Client: My target is bacterial ATP phosphoribosyltransferase: MIKVALPKGRLFEETVDLLLKRGIIEKRIEEGRKLILEEGGITFFLVKPSDVPVYVESGVSDLGVCGYDVYLEKKPSVYRLMDLGIGFCRIAVAGKPESEEKYFSSTHISVATKYPNIAYEFFKKKGVKADIYYLNGSVELAPLVGLSDFILDLVQTGRTLKENGLIVIEEVGKSTAWLIANKDSFRIKNGQIMEFLSRLVQHNKDGLQVQGSS

My starting nanobody, numbered sequentially along the chain, is: QVQLQESGGGLVQAGGSLRLSCAASGSYFELYGAGWYRQAPGKEREFVAGISFNGRTNYADSVKGRFTISRDNAKNTVYLQMNSLKPEDTAVYYCAVGVAVTRFSPDLDPDLVYYWGQGTQVTVSS

Predicted starting complex, target first:
């Protein structure tokens, strides 16, 4: 039986929509109090998005759905099987409008983020010294209360930034959700995992356009 | 699980041609992307050519127009036809199998490779 780690929150709904559309599940899975659910002969673990890599890398789950932002930050030893093309967001540096000029003119800045590893690599590449403050949530508060001048965070619509008087200053990258696999499970349960994957791609074989050039 | 066996490498004079083959064992080969990488002594392994599960191809700029990748899903085999070979093409060539479906580039990124072959030496003399 295949075990799949599903991210709670915004990615949950888009992921379940995809699983329903592809016929992998017949009944909608709901985000409720139960953390272990069975549907369509699959066991689902409902976990925090940032914990999906732990469940997959450990082999507790065979598969997981993980945002590329989380994958880059956690650097798990897993296979990426498929870009699901859902959960699109930008990874961006943001701050108050009056801080934008300081951002581009400074060689030493302060940044609060849920993503310290992404921030470190980004500013290292730019040749900018960044004092990085890790925050597990409510990152937008940091510039408002003076913890840091800038943040690095996910931006989908920009509404939360706007409501807090912040702007996007520089895009760091983009994120969509990926299907990831435990490396041992992928080898030992290859037939089951590839059958799961074949259902996800079935429409592509019936004439759907596949991304690529040439 | 998939095992990869390359063949067709060897010594050839500049301007010559070689055809590399990679036979894959296992089921579901048609759902994988496949490709070729190469590594010259003292250099990093680099992408050469990739082919998606539905046949879309991508090439490194250094080989475009000279190399052609193809696949035969009935034989679980990937081919690299190498024409107009140059001494700088000298390397160990590795077969690679990875990512099944693309909403991204069709080229075979090393971070997305599941299985590597053992490699086959290609030597191009001047």
């Amino acid at each position: 039986m295949i075990k799949v780690a599903l991210p709670k929150g915004r990615l949950f709904e888009e992921t379940v929509d995809l699983l329903l559309k592809r016929g992998i599940i017949e009944k909608r899975i709901e985000e409720g109090r139960k953390l272990i659910l069975e549907e369509g002969g699959i066991t689902f673990f409902l976990v925090k998005p940032s914990d999906v890599p732990v469940y997959v890398e450990s082999g507790v789950s065979d598969l997981g759905v993980c945002g590329y932002d989380v994958y880059l930050e956690k650097k798990p030893s897993v296979y990426r099987l498929m870009d699901l093309g859902i959960g699109f967001c930008r990874i961006a540096v943001a701050g108050k409008p009056e801080s934008e000029e300081k951002y581009f003119s400074s060689t030493h800045i302060s940044v609060a983020t849920k993503y310290p590893n992404i921030a470190y690599e980004f500013f290292k590449k730019k040749g900018v010294k960044a004092d990085i403050y890790y925050l597990n949530g409510s990152v937008e508060l940091a510039p408002l209360v003076g913890l840091s001048d800038f943040i690095l965070d996910l931006v989908q619509t920009g509404r939360t930034l706007k409501e807090n008087g912040l702007i996007v200053i520089e895009e760091v990258g983009k994120s969509t959700a990926w299907l990831i696999a435990n490396k041992d499970s992928f080898r030992i349960k290859n037939g089951q995992i590839m059958e799961f994957l074949s259902r996800l791609v079935q429409h592509n074989k019936d004439g759907l356009q596949v991304q690529g050039s040439s | 699980q998939v095992q990869l066996q390359e063949s067709g490498g060897g010594l050839v004079q500049a301007g010559g041609s070689l055809r590399l083959s990679c036979a894959a064992s296992g089921s579901y080969f048609e759902l994988y992307g496949a490709g070729w990488y190469r590594q010259a002594p003292g250099k990093e392994r680099e992408f050469v050519a990739g082919i998606s599960f539905n046949g879309r191809t991508n090439y490194a700029d250094s080989v475009k127009g000279r190399f052609t990748i193809s696949r035969d899903n009935a034989k679980n085999t990937v081919y690299l036809q190498m024409n107009s070979l140059k001494p700088e093409d000298t390397a160990v060539y590795y077969c690679a199998v990875g990512v099944a479906v693309t909403r991204f580039s069709p080229d075979l990124d090393p971070d997305l490779v599941y299985y590597w072959g053992q490699g086959t030496q290609v030597t191009v003399s001047s």

Consultant: Every structure and binding outcome here comes from computation rather than experiment.

Client: The binder's Tyr114, in CDR3, lies against target Tyr79, Arg80, Leu81 and Phe186 and hydrogen-bonds to Arg80's backbone. Does Tyr114Asn send binding up, down or flat?

Consultant: Up, in the prediction, so this becomes the working design. Asn114 keeps Phe186, and its backbone hydrogen-bonds to target Tyr79 and Arg187. The binder shifts, its Tyr28 settling against Glu195 and Ser198 and its Val99 against Leu197. A smaller, polar side chain may allow a better seating.

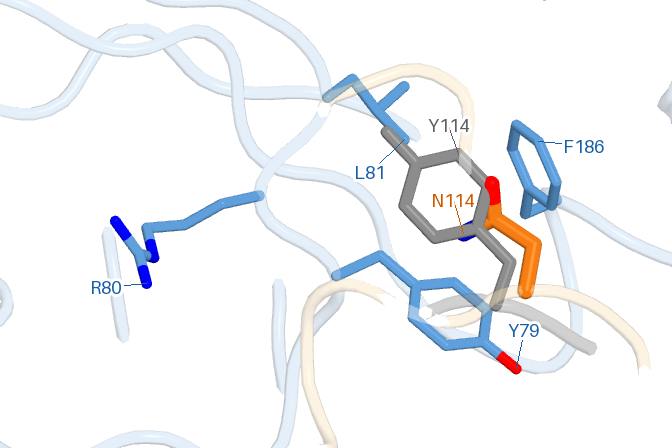
Tyr114Asn, with the old side chain gray, the new one orange, and target Tyr79, Arg80, Leu81 and Phe186 blue. Dashes in these pictures mark polar contacts in a single prediction; the text counts only contacts that most of the models share.

Client: In CDR1, Tyr28 and Leu31 both rest on the target helix at Met194 and Ser198, and Tyr28 also meets Glu195. Does Tyr28Lys + Leu31Trp gain or lose affinity?

Consultant: It loses a great deal of predicted affinity, and no reliable binding arrangement emerges. Lysine lacks the ring's broad surface and tryptophan may crowd the helix, but either could be responsible.

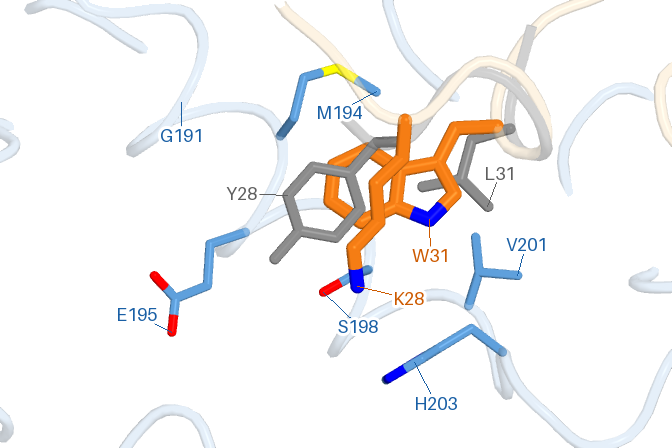
Tyr28Lys + Leu31Trp laid onto the earlier pose, near target Met194, Glu195 and Ser198.

Client: Rate Leu31Met + Val113Ser: helps, hurts or neutral? Leu31 has that helix contact, while Val113 in CDR3 only grazes target Tyr79.

Consultant: It is predicted to hurt badly, and the mutant cannot be placed with confidence. Flexible methionine may fit less snugly, or valine may support the loop in a way serine cannot.

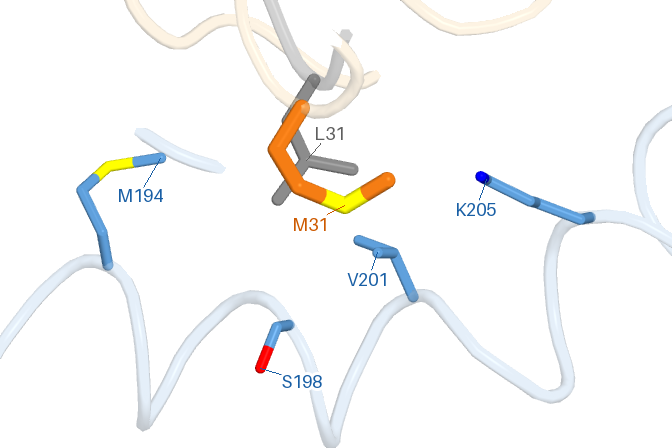
Leu31Met near target Met194, Ser198 and Val201.

Client: Asp109 in CDR3 forms a salt bridge with target Arg80, and Tyr28 lies along the helix. With Tyr28Leu + Asp109Pro, should we expect improvement?

Consultant: No, expect a decline. Leu28 retains only Met194, and Pro109 makes no lasting contact. The pose moves, and binder Asp111 loses its hydrogen bond to Tyr71 and salt bridge to Lys183. Lost polar pairing plausibly matters, though I cannot divide the blame.

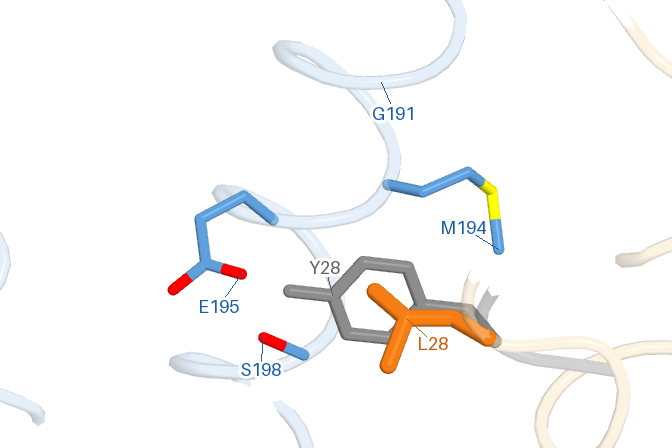
Tyr28Leu near target Met194, Glu195 and Ser198.

Client: Should I prioritize Leu31Ile + Thr102Ser? Leu31 touches target Met194 and Ser198, and Thr102 in CDR3 brushes Gly212 and Ser213.

Consultant: No, predicted binding falls sharply. Ile31 adds Leu197, Ser102 skims Trp178, and binder Ala100 gains a backbone hydrogen bond with Leu81. However, binder Asp111 again loses Tyr71 and Lys183. That may contribute, but the contacts don't explain so large a drop.

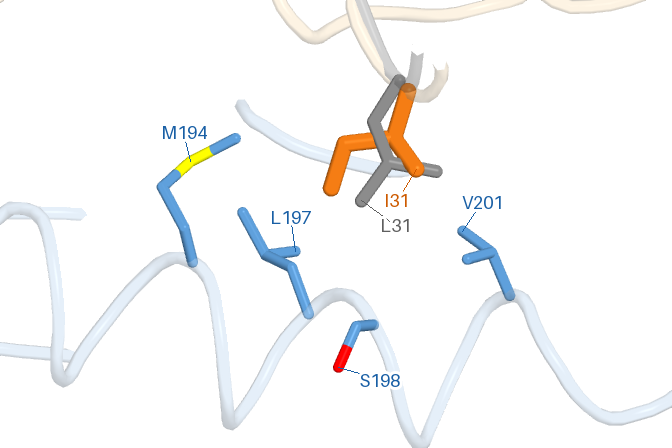
Leu31Ile near target Met194, Leu197, Ser198 and Val201.

Client: Phe53 in CDR2 hardly reaches target Gln209, while Tyr28 covers Met194, Glu195 and Ser198. Is Tyr28Gln + Phe53Tyr up, down or flat?

Consultant: Far down, as modelled, with no dependable pose. Glutamine can hydrogen-bond but may not replace a ring against the helix. The added hydroxyl at 53 could also contribute.

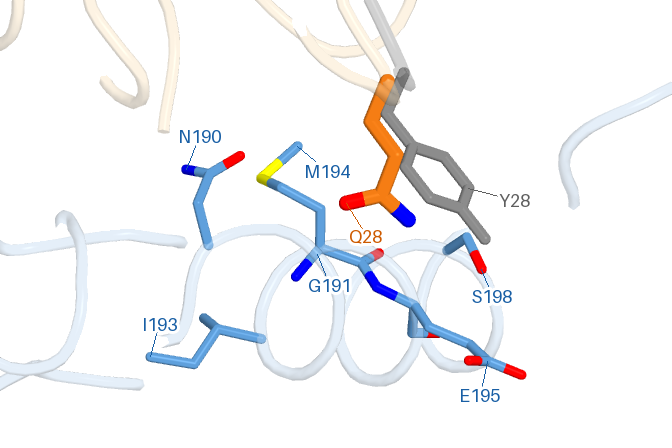
Tyr28Gln laid onto the earlier pose, near target Met194, Glu195 and Ser198.

Client: Tyr115 in CDR3 leans on target Phe186 and Arg187 and hydrogen-bonds to Asn190. Does Tyr28Thr + Tyr115Glu, which also changes the helix-facing tyrosine, gain or lose affinity?

Consultant: It is predicted to lose heavily, and its placement is uncertain. Both aromatic surfaces disappear together, and a carboxylate is probably a poor neighbor for Phe186.

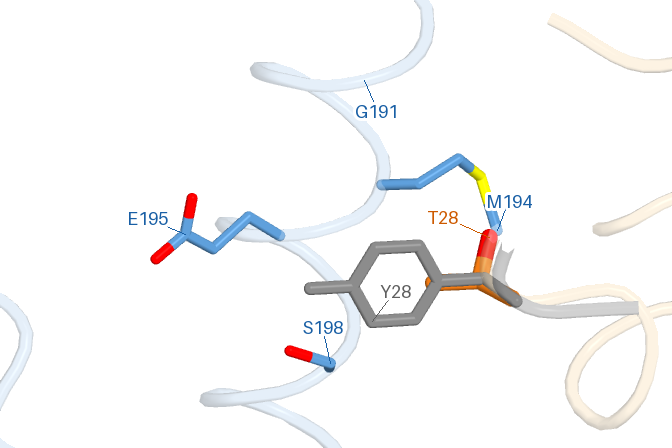
Tyr28Thr laid onto the earlier pose, near target Met194, Glu195 and Ser198.

Client: In CDR3, Ala100 touches target Leu81, and Leu112 lies against Arg80. How do you rate Ala100Leu + Leu112Asp?

Consultant: It helps predicted binding, and both mutations join the working design. Leu100 reaches target Met82, Leu197, Val201 and Val210, Asp112 forms a salt bridge with Arg80, and binder Val99 gains Phe186. Filling a hydrophobic patch and pairing a charge are both plausible benefits, though neither is isolated.

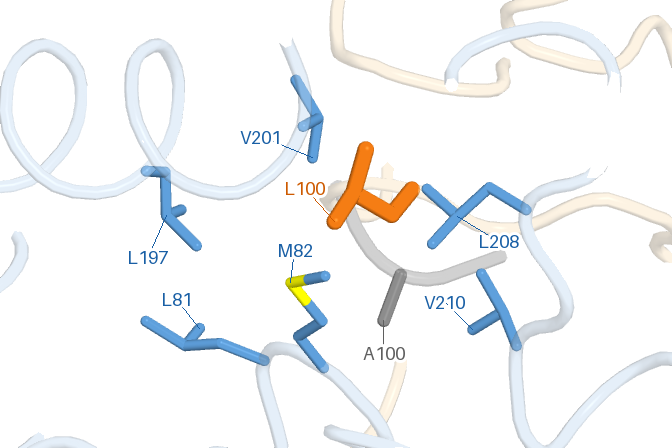
Ala100Leu near target Met82, Leu197, Val201 and Val210, with the old binder laid onto the new pose.

Client: Also in CDR3, Val101 now just brushes target Val210, and Pro106 has no regular partner. Would Val101Leu + Pro106Ala improve the binder?

Consultant: Yes, improvement is expected, and both carry forward. Leu101 contacts target Met82 and pairs backbone to backbone with Leu81 and Asp83, while Ala106 stays unengaged. As the pose shifts, binder Glu30 gains Leu208 and Leu31 gains Leu197 and Val201, although Leu100 gives up Met82 and Val201 and Thr102 leaves Val210. The loop seems to align better with the target strand, which either mutation might enable.

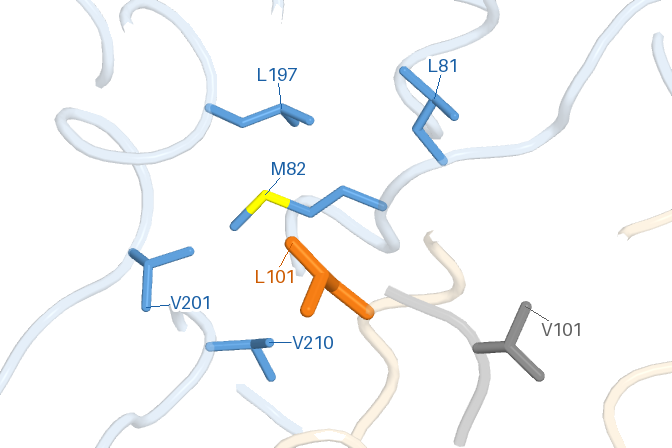
Val101Leu near target Leu81 and Met82, with the old binder laid onto the new pose.

Client: The binder's Asp111 now only skims target Tyr79. Should I prioritize Asp111Leu?

Consultant: No, computed binding falls. Leucine makes the same faint contact, but the binder moves: its Glu30 loses Leu208, and its Leu31 and Val99 lose Leu197. Aspartate may help hold the loop's shape, an indirect role the local contacts cannot confirm.

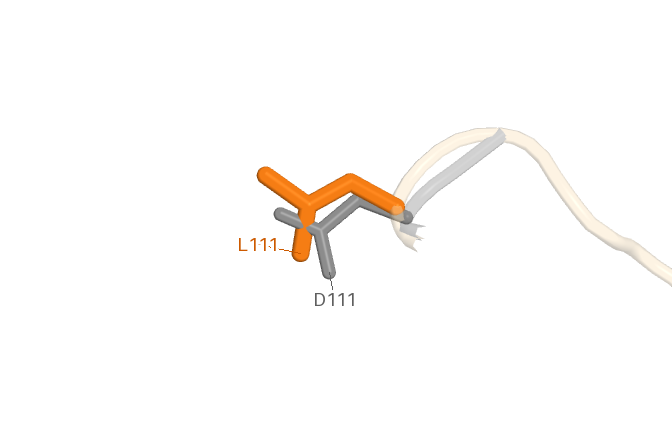
Asp111Leu, with no target residue close enough to be drawn.

Client: Leu31 now touches target Met194, Leu197, Ser198 and Val201, and Leu101 has Met82 and its backbone pairing. Up, down or flat for Leu31Phe + Leu101Ile?

Consultant: Essentially flat in the prediction, so the working design stands. Phe31 adds Leu208, and Ile101 adds Leu197 and Val201 while keeping the pairing. Binder Val99 loses Leu197 and Arg103 loses Ser213, so these hydrophobic swaps may simply redistribute contact.

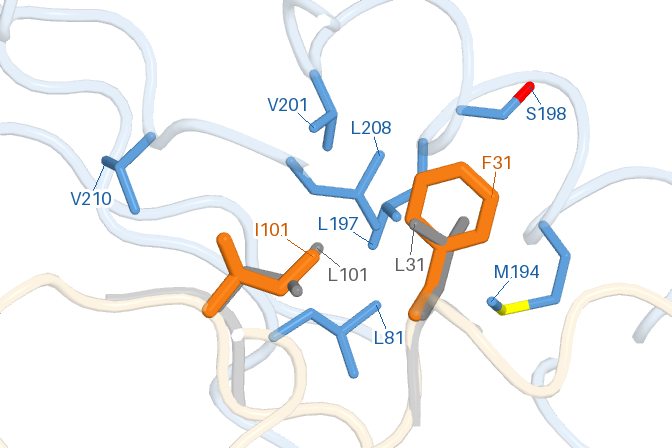
Leu31Phe + Leu101Ile near target Leu81, Leu197, Val201 and Leu208.

Client: Phe53 now sits against target Leu208 and Val210. Asn114 touches Tyr79 and Phe186, its backbone bonding to Arg187. Does Phe53Tyr + Asn114Met gain or lose affinity?

Consultant: It loses predicted affinity. Both residues keep those contacts, and Tyr53 even hydrogen-bonds to Val210's backbone, but binder Val99 comes away from Leu197. A subtle change in seating may outweigh the new bond.

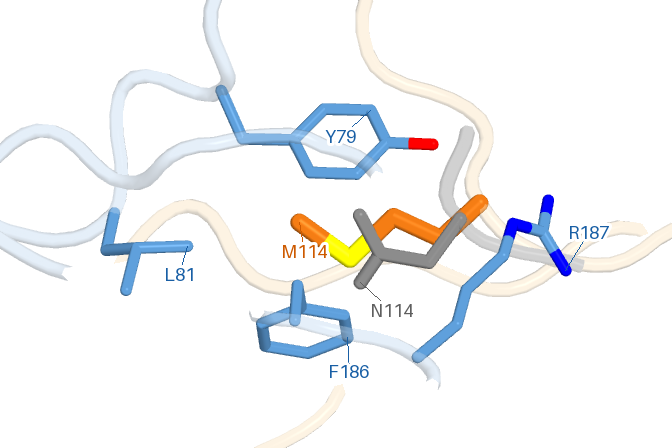
Asn114Met near target Tyr79, Phe186 and Arg187.

Client: Val99 in CDR3 nestles among target Leu81, Phe186, Met194 and Leu197, while Leu31 spans the helix from Met194 to Val201. Does Leu31Lys + Val99Leu help, hurt or neither?

Consultant: It hurts greatly, by prediction. Lys31 keeps only Met194, and Leu99 misses Leu197. In the shifted pose, binder Asn114 gains a backbone hydrogen bond to Tyr79, but Tyr28 loses Ser198 and its bond to Glu195, and Glu30 loses Leu208. Charge on a hydrophobic patch and crowding at 99 are both suspects.

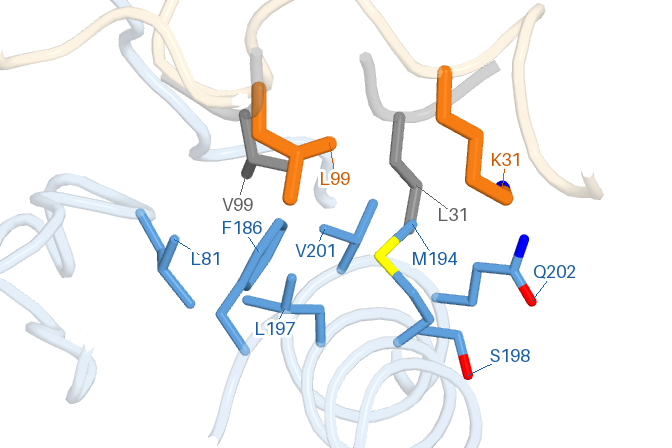
Leu31Lys + Val99Leu near target Leu81, Phe186, Met194 and Leu197.

Client: Should we expect improvement from Asn114Val alone, at the position facing target Tyr79, Phe186 and Arg187?

Consultant: No, a decline is expected. Valine keeps the local contacts, yet binder Phe53 loses Val210, Val99 loses Leu197, and Tyr115 loses Phe186. Alongside the tyrosine and methionine results, this suggests that being both small and polar suits 114, perhaps by positioning the loop.

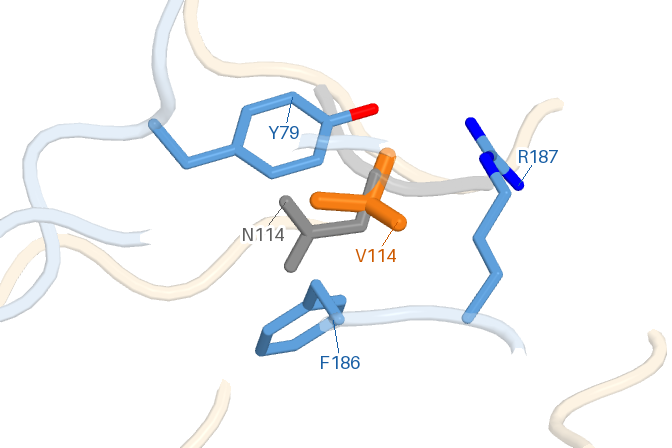
Asn114Val near target Tyr79, Phe186 and Arg187.

Client: Arg103 in CDR3 touches target Ser213 and hydrogen-bonds to its backbone. Is Arg103Pro worth prioritizing?

Consultant: Not particularly: predicted binding is about the same, so Arg103 stays. Proline trades Ser213 for contact with Val210. The bond to the target's tail may be worth little, or the new contact may compensate.

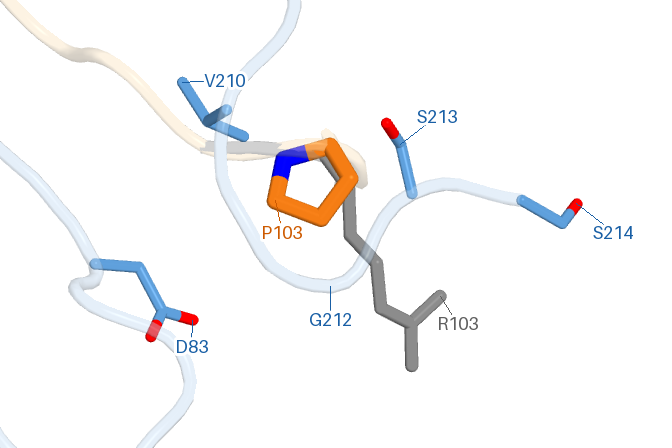
Arg103Pro near target Val210 and Ser213.

Client: Is Val99Ser up, down or flat, given valine's place among target Leu81, Phe186, Met194 and Leu197?

Consultant: Steeply down in the prediction, with no convincing pose. This lone mutation isolates the position. Serine probably underfills the hydrophobic pocket and puts a hydroxyl where it is hard to satisfy.

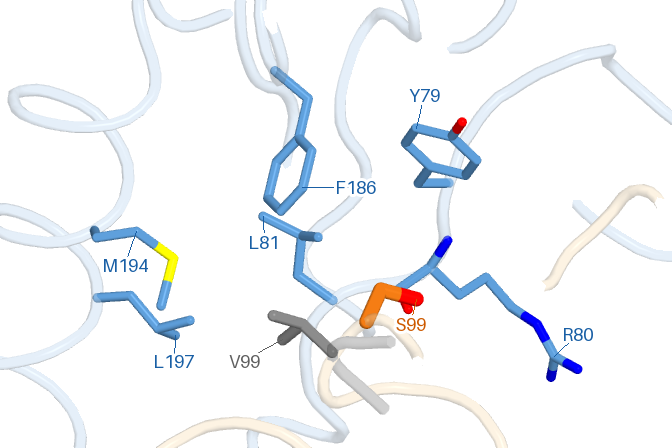
Val99Ser near target Leu81, Phe186, Met194 and Leu197.

Client: Does Phe53Ser + Val99Leu gain or lose affinity? Phe53 covers target Leu208 and Val210, and Val99 occupies that pocket.

Consultant: The predicted loss is large. Ser53 has no stable contact, while Leu99 keeps valine's partners. Binder Glu30 loses Leu208, Leu31 loses Leu197, and Leu101 loses its backbone bond with Leu81. Removing the ring may release the target loop, or the bigger leucine may displace its neighbors.

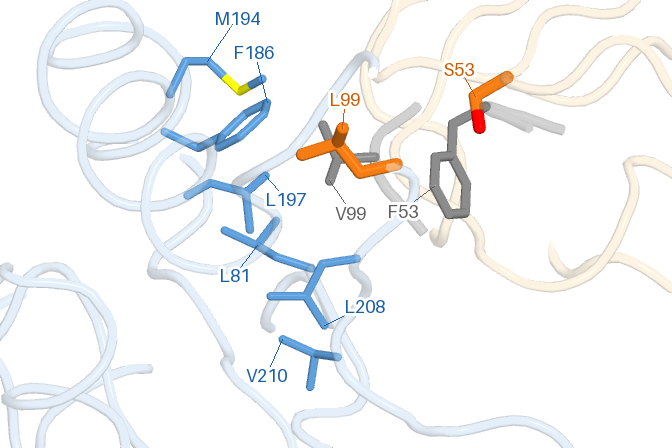
Phe53Ser + Val99Leu near target Leu81, Leu197, Leu208 and Val210.

Client: Leu100 now rests against target Arg80 and Trp178, and Asp112 forms a salt bridge with Arg80. How do you rate Leu100Lys + Asp112Pro?

Consultant: It hurts predicted binding. Lys100 keeps both partners but brings positive charge close to Arg80, while Pro112 touches Tyr79 and Gln211 without the salt bridge. Both backbones hydrogen-bond to Gln211. The shifted binder gains contacts with Val210, Gly212 and Asp83, but its Glu30, Leu31 and Val99 lose Leu208, Leu197 and Leu81, respectively. Poorer charge matching is a likely contributor.

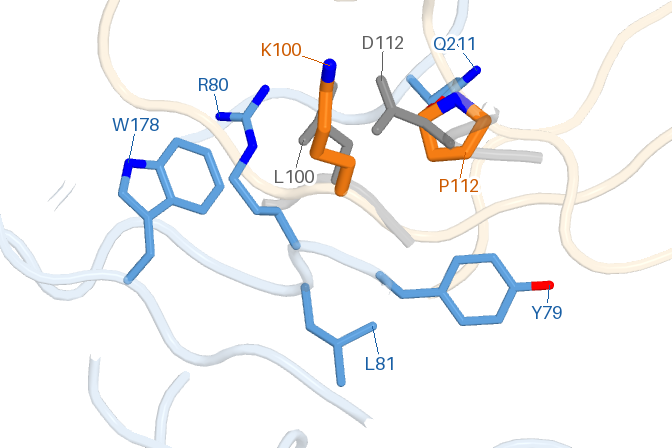
Leu100Lys + Asp112Pro near target Tyr79, Arg80, Trp178 and Gln211.

Client: Which design comes out best?

Consultant: The working design with Ala100Leu + Val101Leu + Pro106Ala + Leu112Asp + Tyr114Asn. It is predicted to bind far better than the start, with a confidently modelled interface. Its sequence is: QVQLQESGGGLVQAGGSLRLSCAASGSYFELYGAGWYRQAPGKEREFVAGISFNGRTNYADSVKGRFTISRDNAKNTVYLQMNSLKPEDTAVYYCAVGVLLTRFSADLDPDDVNYWGQGTQVTVSS

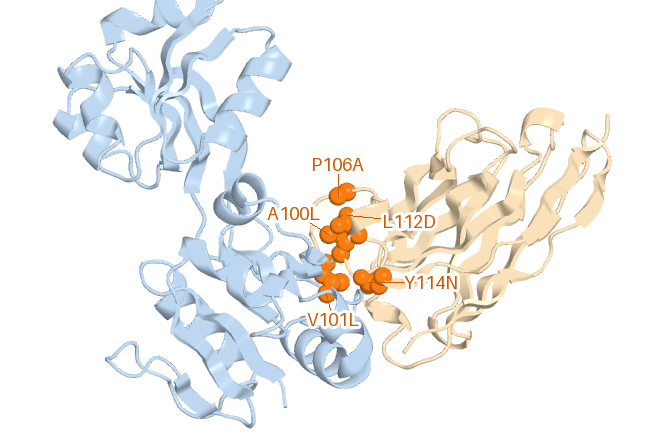
The whole final complex, with the target pale blue, the binder pale orange, and side chains that differ from the start as orange spheres.

Client: What does this target want from a binder?

Consultant: The predictions favor a compact hydrophobe, valine, at binder position 99, among target Leu81, Phe186, Met194 and Leu197. Beside it, they favor leucine at 100 against Arg80 and Trp178, and leucine or possibly isoleucine at 101, whose backbone pairs with the target strand. Binder Asp109 and Asp112 supply negative charge for Arg80, and small, polar asparagine is preferred at 114.

Around that core, the favored design keeps binder Tyr28 and Leu31 on the Met194 helix, Tyr32 and Tyr115 against Phe186 and hydrogen-bonded to Asn190, and Phe53 on Leu208 and Val210. Much of that evidence comes from paired mutations, and Tyr32 is never varied. Position 103 looks more forgiving.

The predictions argue against serine at 99 and hydrophobic replacements for Asp111 or Asn114. More tentatively, they disfavor removing the interface's other aromatic rings, or placing lysine on the helix or beside Arg80. Extra local contact is no guarantee of better predicted binding when the rest of the interface loosens.